# Exploring a minibinder for a universal stress protein

The target is a universal stress protein from Actinomycetota, or possibly one domain of it: MDDWKPQVIVLGYDGTAGSERAAALAAALAQTYGASMVVATAFRPFPRITEPTDKDALEIERARAVAESKAEELRALGIEVRISDLEGPADQAILNSAEAWKADLIVLGSRGHGPLAGLLLGSISQSVAHHATVPVLIAR

The starting design is a 63-residue minibinder: MRSEGAIIVETENFTFIFAKEEAEALLEFLVAVAKYANGESEEEARERVEKWLKENLSKLLSQ

Co-folded model of the target and the binder:
Amino acid sequence: MDDWKPQVIVLGYDGTAGSERAAALAAALAQTYGASMVVATAFRPFPRITEPTDKDALEIERARAVAESKAEELRALGIEVRISDLEGPADQAILNSAEAWKADLIVLGSRGHGPLAGLLLGSISQSVAHHATVPVLIAR
Amino acid sequence: MRSEGAIIVETENFTFIFAKEEAEALLEFLVAVAKYANGESEEEARERVEKWLKENLSKLLSQ
């Protein structure tokens, strides 16, 4: 294999501006190389502190709807897309999705949190990069 | 795990992190990333990537 190219790309997606830039970059690469994509999203960290409520169910459905909407956009570009919506911290969900689908590239955003600079810069992306067994691309 | 010997390419528009053993195989892919992320021609993207690799591989070898 002379040149490496991605076949399965995991995209970490939460609908923020940073994840939109990541989605655009991942889509361009997927179209170039004929790769499939997995849209990975996370909902509510676990373990749960209290019993699930109707609000919990709505938050899960909302997160899934965000991922489904992005997946439909990507499919309209001709990309084969799956959704991976896992409960738990975002970094864990992304890593587990990559393992489950045998991804060879992970794409994340880093600036979806503009005025949230108080959130550690790259904490999720740093955790993913530290633990990932495949290349990690962070769109800025 | 992979943070040992990991290579980090940072530009204004992306960060790409991979194992140093993969660098040669990833060269053409990294050129494509720079092209799409920076809106550069292939020639500009290749020149940037080669410059970056030269600077960073020299640093790693001097450790």
């Amino acid at each position: 294999m002379d040149d490496w190219k991605p076949q399965v790309i995991v995209l970490g997606y939460d609908g923020t501006a940073g994840s939109e830039r990541a989605a655009a970059l991942a889509a361009a690469l997927a179209q170039t190389y004929g790769a499939s994509m997995v849209v990975a999203t996370a909902f509510r960290p676990f373990p749960r502190i209290t019993e699930p409520t109707d609000k919990d169910a709505l938050e899960i459905e909302r997160a899934r709807a965000v991922a489904e909407s992005k997946a439909e956009e990507l499919r309209a570009l001709g990309i084969e897309v799956r959704i991976s919506d896992l409960e738990g911290p975002a970094d864990q969900a992304i890593l587990n999705s990559a393992e489950a689908w045998k991804a060879d590239l992970i794409v994340l955003g880093s600036r979806g949190h503009g005025p949230l600079a108080g959130l550690l810069l790259g904490s999720i992306s740093q955790s993913v990069a530290h633990h990932a067994t495949v290349p990690v691309l962070i769109a800025r | 795990m992979r943070s040992e010997g990991a290579i980090i390419v940072e530009t204004e528009n992306f960060t790409f992190i991979f194992a140093k053993e993969e660098a040669e195989a990833l060269l053409e892919f990294l050129v494509a990333v720079a092209k799409y992320a920076n809106g550069e021609s292939e020639e500009e993207a290749r020149e940037r990537v080669e410059k970056w690799l030269k600077e960073n591989l020299s640093k790693l070898l001097s450790q």

The site has two main parts. One is a target strand, Val136 to Ala139, which pairs with the binder's second strand through backbone hydrogen bonds. The other is a largely nonpolar patch, including target Trp4, Leu29 and Tyr33, where the binder's first helix lies.

The structures and binding outcomes here are all computer predictions, not measurements. Each step mutates the best design so far, called the reference. Residues belong to the binder unless marked as the target's.

## Step 1: Glu12Gln, Glu28Leu

What happens to binding with Glu12Gln and Glu28Leu? It is predicted to fall sharply, so the starting design remains the reference.

Glu12, in a loop, grazes target Arg140, while Glu28, on the first helix, rests against target Asp3. Both mutations remove a negative charge, and leucine may suit an acidic neighbour poorly. The variant has no reliable bound structure, however, so the cause is uncertain.

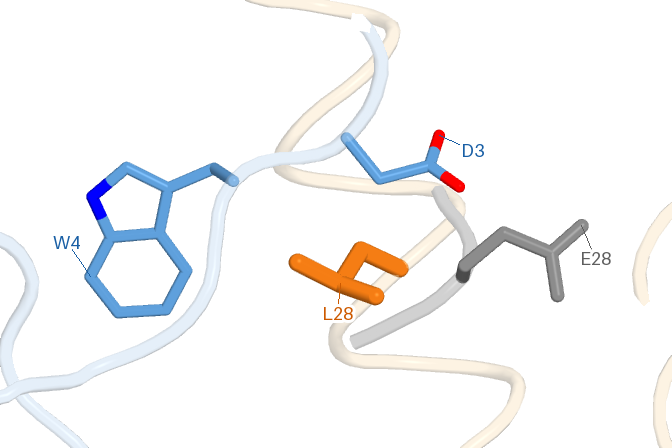
Glu28Leu laid onto the earlier pose near target Asp3 and Trp4, with the old side chain gray, the new one orange and target residues blue. These views use one predicted model apiece and draw its polar contacts as dashes; only those that persist from model to model count as bonds in the text.

## Step 2: Met1Tyr, Phe29Ile

Do Met1Tyr and Phe29Ile reduce affinity? Yes, predicted affinity drops steeply, and neither is kept.

Met1 only brushes target His130, but Phe29 reaches from the first helix to target Trp4, Pro6, Leu29, Tyr33 and Leu105. Branched isoleucine may fit this pocket differently from a flat ring, though the variant cannot be placed confidently and either mutation could be responsible.

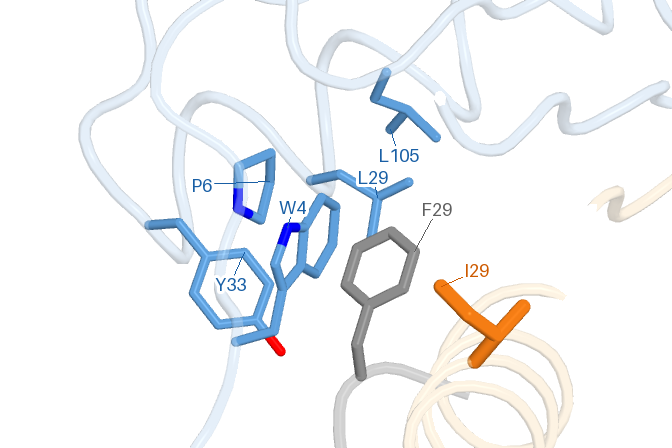
Phe29Ile laid onto the earlier pose among target Trp4, Pro6, Leu29, Tyr33 and Leu105.

## Step 3: Thr11Ala, Glu12Asn, Phe29His

Would dropping Thr11Ala, Glu12Asn and Phe29His mean missing a better binder? No, modelled binding is far weaker, so they go.

In the reference, Thr11 makes a backbone hydrogen bond to target Arg140, with Glu12 close by. Histidine at 29 would bring polar atoms into a greasy pocket, a plausible cost, but no dependable pose emerges to confirm it.

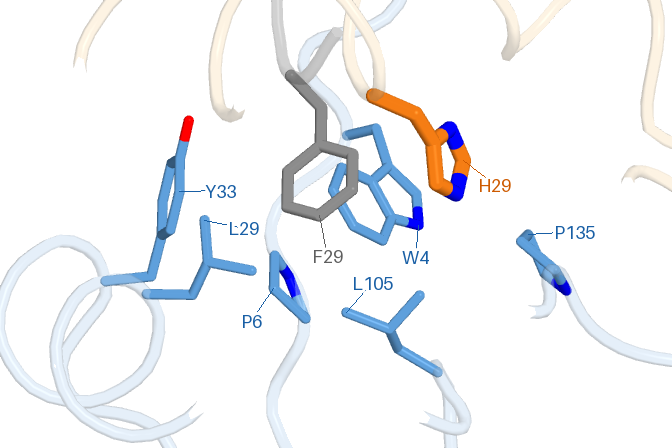
Phe29His with target Trp4, Pro6, Leu29, Tyr33, Leu105 and Pro135.

## Step 4: Arg2Thr, Leu26Val

Do Arg2Thr and Leu26Val favour or disfavour binding? They are predicted to do neither, and the reference stands.

Threonine gives up the contact of Arg2 with target Thr133, while neighbouring Met1 gains a backbone hydrogen bond with target Ala132, perhaps in compensation. On the first helix, the smaller valine still reaches target Trp4.

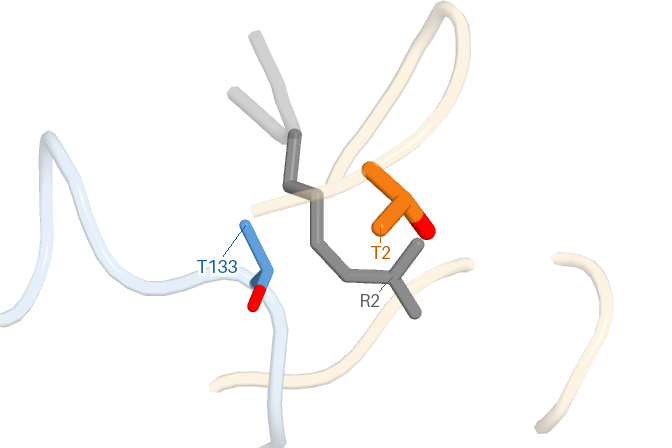
Arg2Thr near target Thr133, with the old binder laid onto the new pose.

## Step 5: Phe14Val, Phe16Ile, Leu26Val

Should Phe14Val, Phe16Ile and Leu26Val count as a gain in binding? No, the computed loss is large, and they are discarded.

On the second strand, Phe14 covers target Leu137, and Phe16 lies along target Pro135, Val136 and Leu137. The variant finds no convincing pose. Since Leu26Val is tolerated in step 4, suspicion falls on the loss of one or both rings.

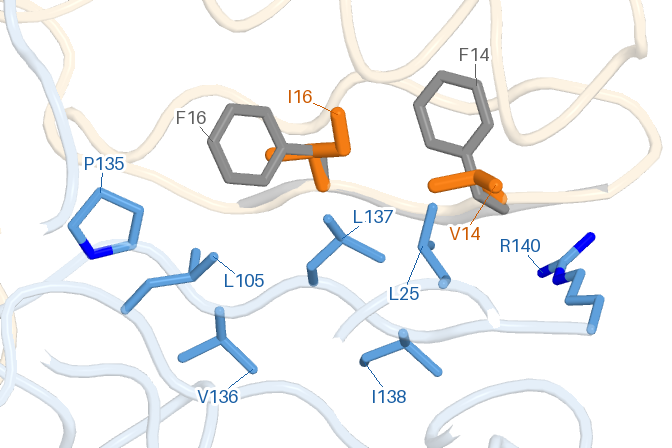
Phe14Val and Phe16Ile with target residues including Pro135, Val136 and Leu137.

## Step 6: Phe18Ser, Phe29Met

How does binding respond to Phe18Ser and Phe29Met? It is expected to decline severely, leaving the reference unchanged.

Phe18, on the second strand, leans on target Pro135, a nonpolar contact that little serine could hardly reproduce. Methionine keeps position 29 hydrophobic but makes it flexible. Without a trustworthy pose, or either mutation alone, their effects cannot be separated.

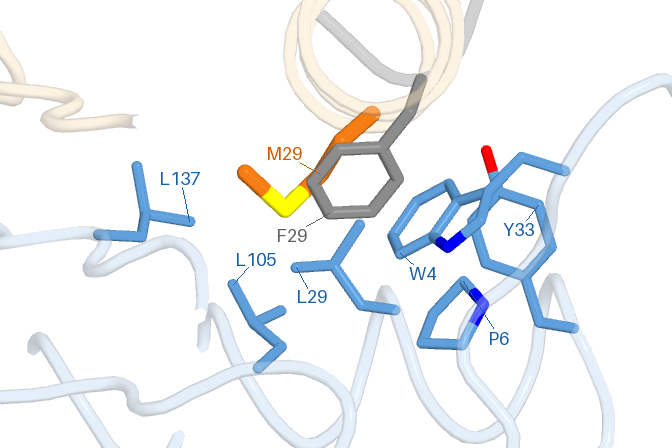
Phe29Met with target Trp4, Pro6, Leu29, Tyr33, Leu105 and Leu137.

## Step 7: Glu28Arg, Val33Met

Do Glu28Arg and Val33Met lower affinity? Yes, greatly in the prediction, so both are set aside.

Arginine at 28 looks attractive beside target Asp3. Farther along the helix, though, Val33 sits against target Leu29 and Leu137, where longer methionine might crowd the interface. That remains a guess, because the variant's placement is uncertain.

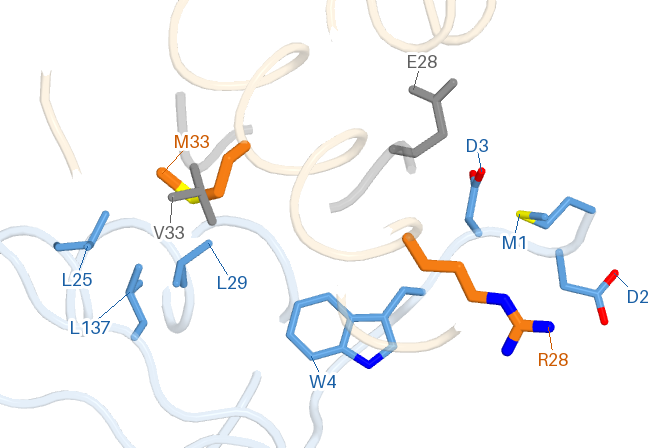
Val33Met and Glu28Arg with target residues including Asp3, Leu29 and Leu137.

## Step 8: Thr15Ile, Ala25Ser, Ala32Lys

Would skipping Thr15Ile, Ala25Ser and Ala32Lys mean missing a better binder? Yes, predicted binding improves, and this variant becomes the reference.

Ile15 keeps the strand's backbone hydrogen bond with target Ile138 and adds packing against target Leu121 and Arg140. Ser25 preserves the backbone bond with target Trp4. Lys32 touches target Thr32 as well as the target Tyr33 that alanine reaches. Extra hydrocarbon surface at 15 and 32 may explain the gain, but no mutation is isolated.

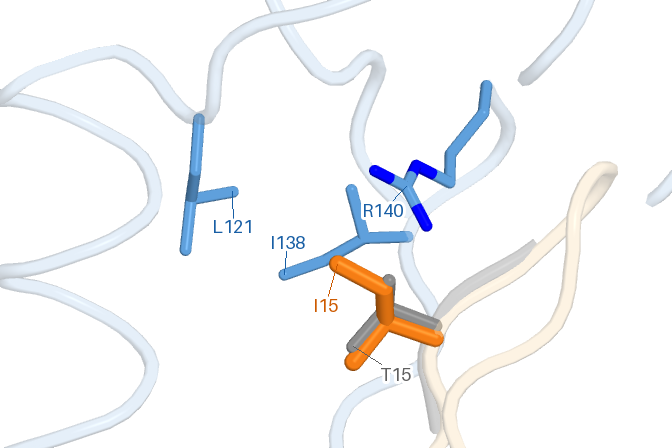
Thr15Ile with target Leu121, Ile138 and Arg140.

## Step 9: Arg2Phe, Leu26His

Do Arg2Phe and Leu26His help or hinder binding? Modelled binding hardly moves, so neither is adopted.

Arg2 merely skims target His130 and Ala132, whereas phenylalanine settles on target Thr133 and Val134. His26 still meets target Trp4, but Glu24 loses touch with target Met1. These changes may cancel out.

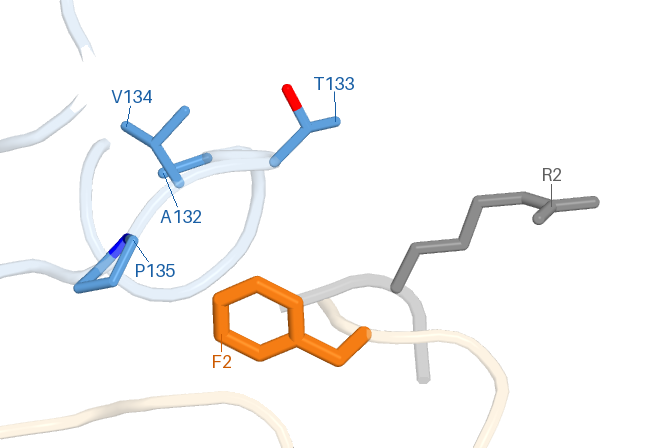
Arg2Phe with target Ala132, Thr133, Val134 and Pro135.

## Step 10: Phe18Tyr, Phe29Val

Do Phe18Tyr and Phe29Val make a gain-of-binding variant? No, the prediction is neutral, and the reference stays.

Tyr18 keeps a ring against target Pro135. Val29 retains target Trp4 and Tyr33 but loses target Pro6, Leu29 and Leu105, and Glu28 leaves target Asp3. Phe16 picks up target Leu105, possibly compensating. Position 29 can therefore do without a ring, at least in this background.

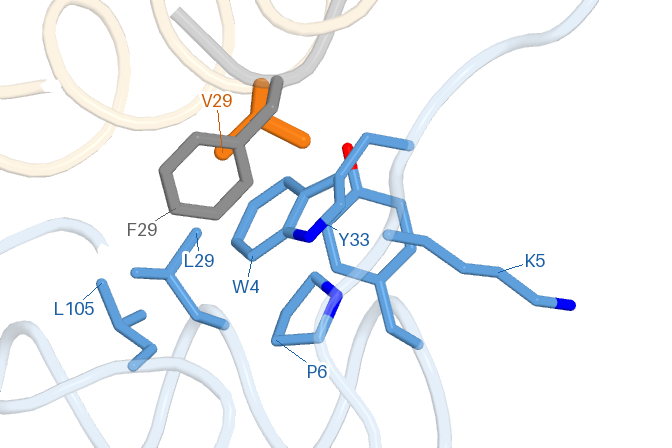
Phe29Val with target Trp4, Lys5, Pro6, Leu29, Tyr33 and Leu105.

## Step 11: Met1Ile, Ile15Trp

What happens to binding with Met1Ile and Ile15Trp? It is predicted to go down, so both are left behind.

Trp15 keeps the contacts of isoleucine and adds packing with target Leu120 and Ile138. Previously free, position 1 gains a backbone bond with target His130, and Ile17 reaches target Ala129. Yet Glu24 loses target Met1, and Lys32 loses target Tyr33. Bulk on the strand may unsettle the helix; new contacts need not bring a net benefit.

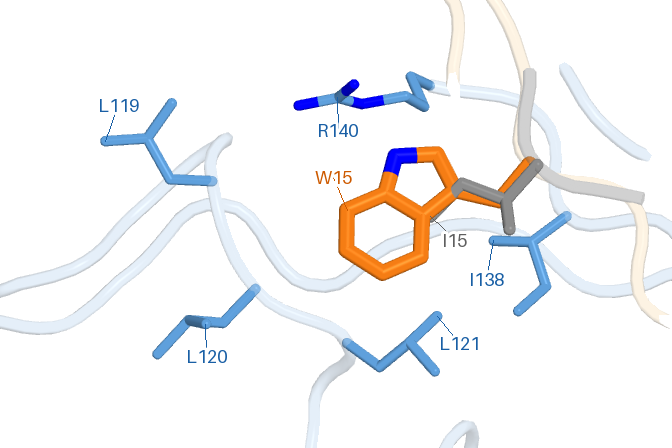
Ile15Trp with target Leu119, Leu120, Leu121, Ile138 and Arg140.

## Step 12: Glu12Ala, Ile15Thr, Val33Ala

Do Glu12Ala, Ile15Thr and Val33Ala reduce affinity? Yes, computed affinity plunges, and the reference holds.

Position 12 remains marginal beside target Arg140. Thr15 keeps its backbone pairing but trades packing with target Leu121 and Arg140 for a hydrogen bond to that arginine. Ala33 scarcely reaches target Leu29 and Leu137, against which valine sits. Lost nonpolar packing on both strand and helix is a likely cause.

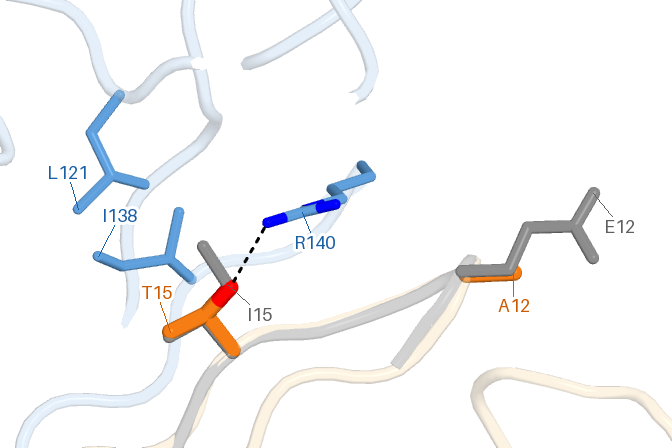
Ile15Thr and Glu12Ala with target Leu121, Ile138 and Arg140.

## Step 13: Met1Ser, Glu22Met

Would passing over Met1Ser and Glu22Met mean missing a better binder? Yes, the pair is predicted to bind better and joins the reference.

Position 1 has no lasting target contact before or after. On the first helix, Glu22 hardly reaches target Pro135, whereas methionine nestles against both target Pro135 and Trp4. Replacing a charge with a flexible nonpolar chain beside these rings seems the likelier explanation, though it is not tested alone.

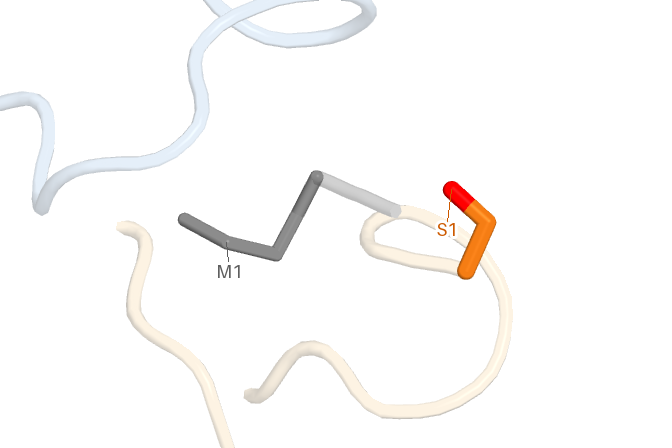
Met1Ser, with the old binder laid onto the new pose and no target residue near enough to draw.

## Step 14: Arg2Phe, Lys35Met, Leu61Glu

Do Arg2Phe, Lys35Met and Leu61Glu favour or disfavour binding? They do neither in the model, and none is carried forward.

In this reference, Arg2 hydrogen-bonds to the backbone of target Ala129, Ala132 and Val134. Phenylalanine instead lies against target Thr133 and Val134, while Ser1 gains a backbone bond with target Ala132, apparently an even trade. Helical positions 35 and 61 make no steady target contact either way.

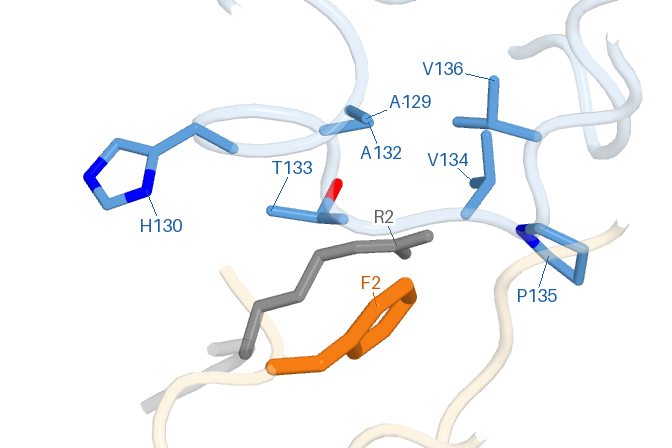
Arg2Phe with target residues including Ala129, Ala132, Thr133 and Val134.

## Step 15: Leu26His, Tyr36His

Should Leu26His with Tyr36His be considered a gain in binding? No, a loss is predicted, so the reference is retained.

His36 keeps the hydrogen bond to target Thr32 and the contact with target Ala28, but lacks tyrosine's packing against target Leu29 and Thr32. His26 now touches target Pro135 as well as Trp4, while Met22 loses both. Histidine may be displacing methionine, a cost that cannot arise in step 9.

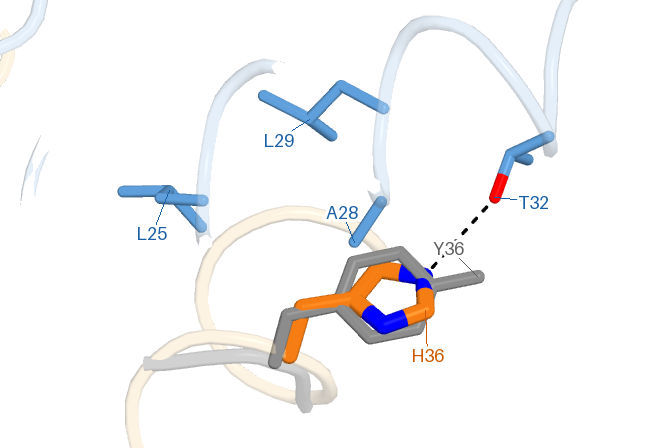
Tyr36His with target Leu25, Ala28, Leu29 and Thr32.

## Step 16: Ile17Val, Leu26His, Trp52Arg

What do Ile17Val, Leu26His and Trp52Arg do to binding? They are expected to weaken it and are not kept.

Val17 preserves the backbone bond with target Val136. His26 again takes over target Trp4 and Pro135 from Met22, and Lys32 loses target Tyr33. Position 52, on the second helix, has no stable target contact with either side chain, although arginine could affect the fold.

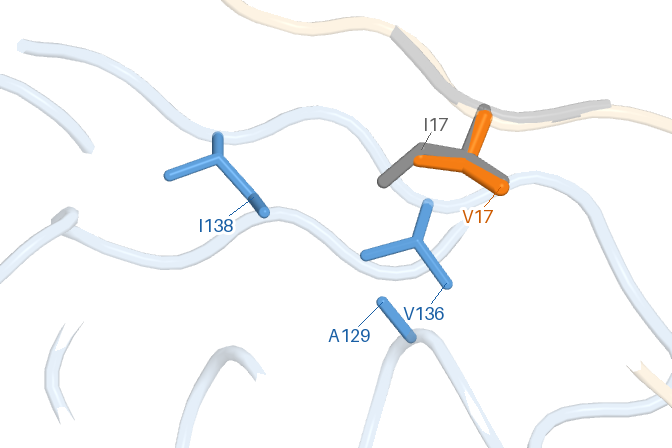
Ile17Val with target Ala129, Val136 and Ile138.

## Step 17: Ser3Ala, Ser25Ala

Do Ser3Ala and Ser25Ala reduce affinity? No, predicted affinity is about the same, and the reference keeps both serines.

Neither residue at loop position 3 engages the target steadily. Position 25 bonds to target Trp4 through its backbone, which alanine also supplies. This suggests that Ala25Ser contributes little in step 8.

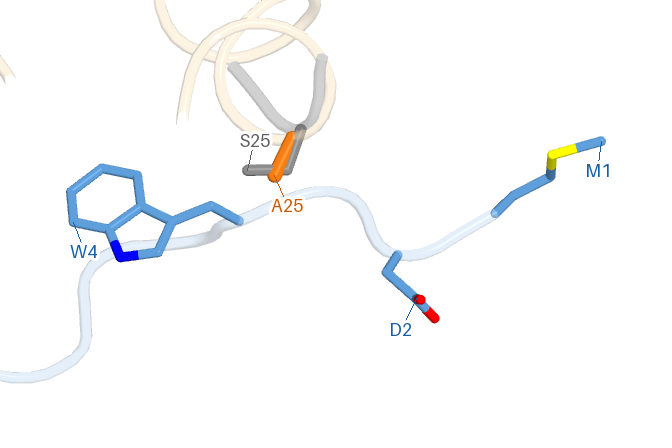
Ser25Ala with target Met1, Asp2 and Trp4.

## Step 18: Ile17Val, Tyr36His

Would dropping Ile17Val and Tyr36His mean missing a better binder? No, modelled binding is much the same, so the reference stands.

Val17 still pairs with target Val136. His36 again packs less widely than tyrosine but keeps its hydrogen bond to target Thr32. Tolerance of this pair points to Leu26His as the likely shared problem in steps 15 and 16.

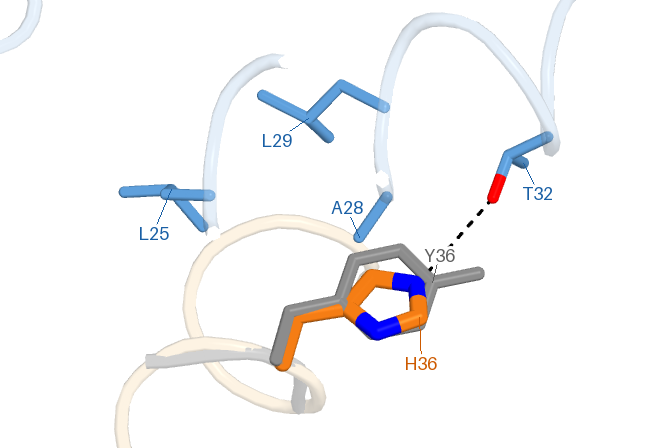
Tyr36His beside target Leu25, Ala28, Leu29 and Thr32.

## Step 19: Arg2Met, Ser25Gln, Tyr36Trp

Do Arg2Met, Ser25Gln and Tyr36Trp favour or disfavour binding? They are predicted to disfavour it and are rejected.

Met2 replaces arginine's hydrogen bonds with a backbone bond to target Ala132 and packing along target Ala132 to Val134. Gln25 keeps its backbone bond, and Ile15 gains packing with target Ile138. Trp36 shifts toward target Ala24 and Leu25, losing target Leu29 and the hydrogen bond to target Thr32. Since other replacements at 2 are tolerated, tryptophan is a reasonable suspect, though glutamine is not cleared.

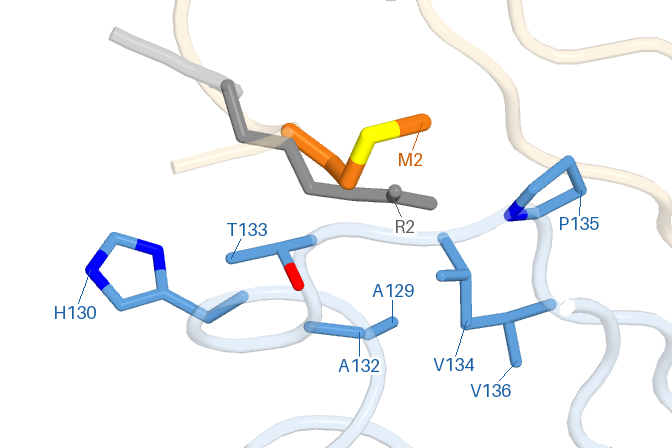
Arg2Met with target residues including Ala129, Ala132, Thr133 and Val134.

## The resulting design

The best design overall comes from step 13. It carries Met1Ser, Thr15Ile, Glu22Met, Ala25Ser and Ala32Lys, has a confidently modelled interface, and is predicted to bind better than the start.

Its sequence is: SRSEGAIIVETENFIFIFAKEMAESLLEFLVKVAKYANGESEEEARERVEKWLKENLSKLLSQ

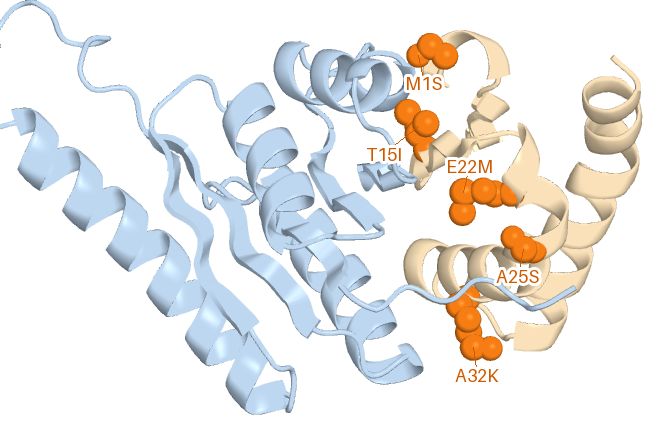
The whole final complex, with the target pale blue, the binder pale orange and side chains that differ from the start as orange spheres.

## What this target wants

The predictions favour a strand whose backbone pairs with target Val136, Ile138 and Arg140 through binder positions 17, 15 and 13. Around that pairing they favour nonpolar side chains: phenylalanines at 14 and 16, an aromatic ring at 18, and medium-sized isoleucine at 15, reaching target Leu121.

On the first helix, they favour Met22 and Leu26 against target Trp4, a hydrophobic residue at 29, a long side chain such as lysine at 32, and compact valine at 33. Phenylalanine is the safest choice at 29, although valine is tolerated in one setting. Position 36 appears to suit a ring that can hydrogen-bond to target Thr32. Positions 2, 3 and 25 look more forgiving.

The predictions argue against shrinking the strand's rings, resizing Val33, placing tryptophan at 15 or 36, or combining His26 with Met22. Both variants that replace Glu28 also fare badly, despite its like-charged neighbour, target Asp3. Because every step combines mutations, each of these preferences remains an inference.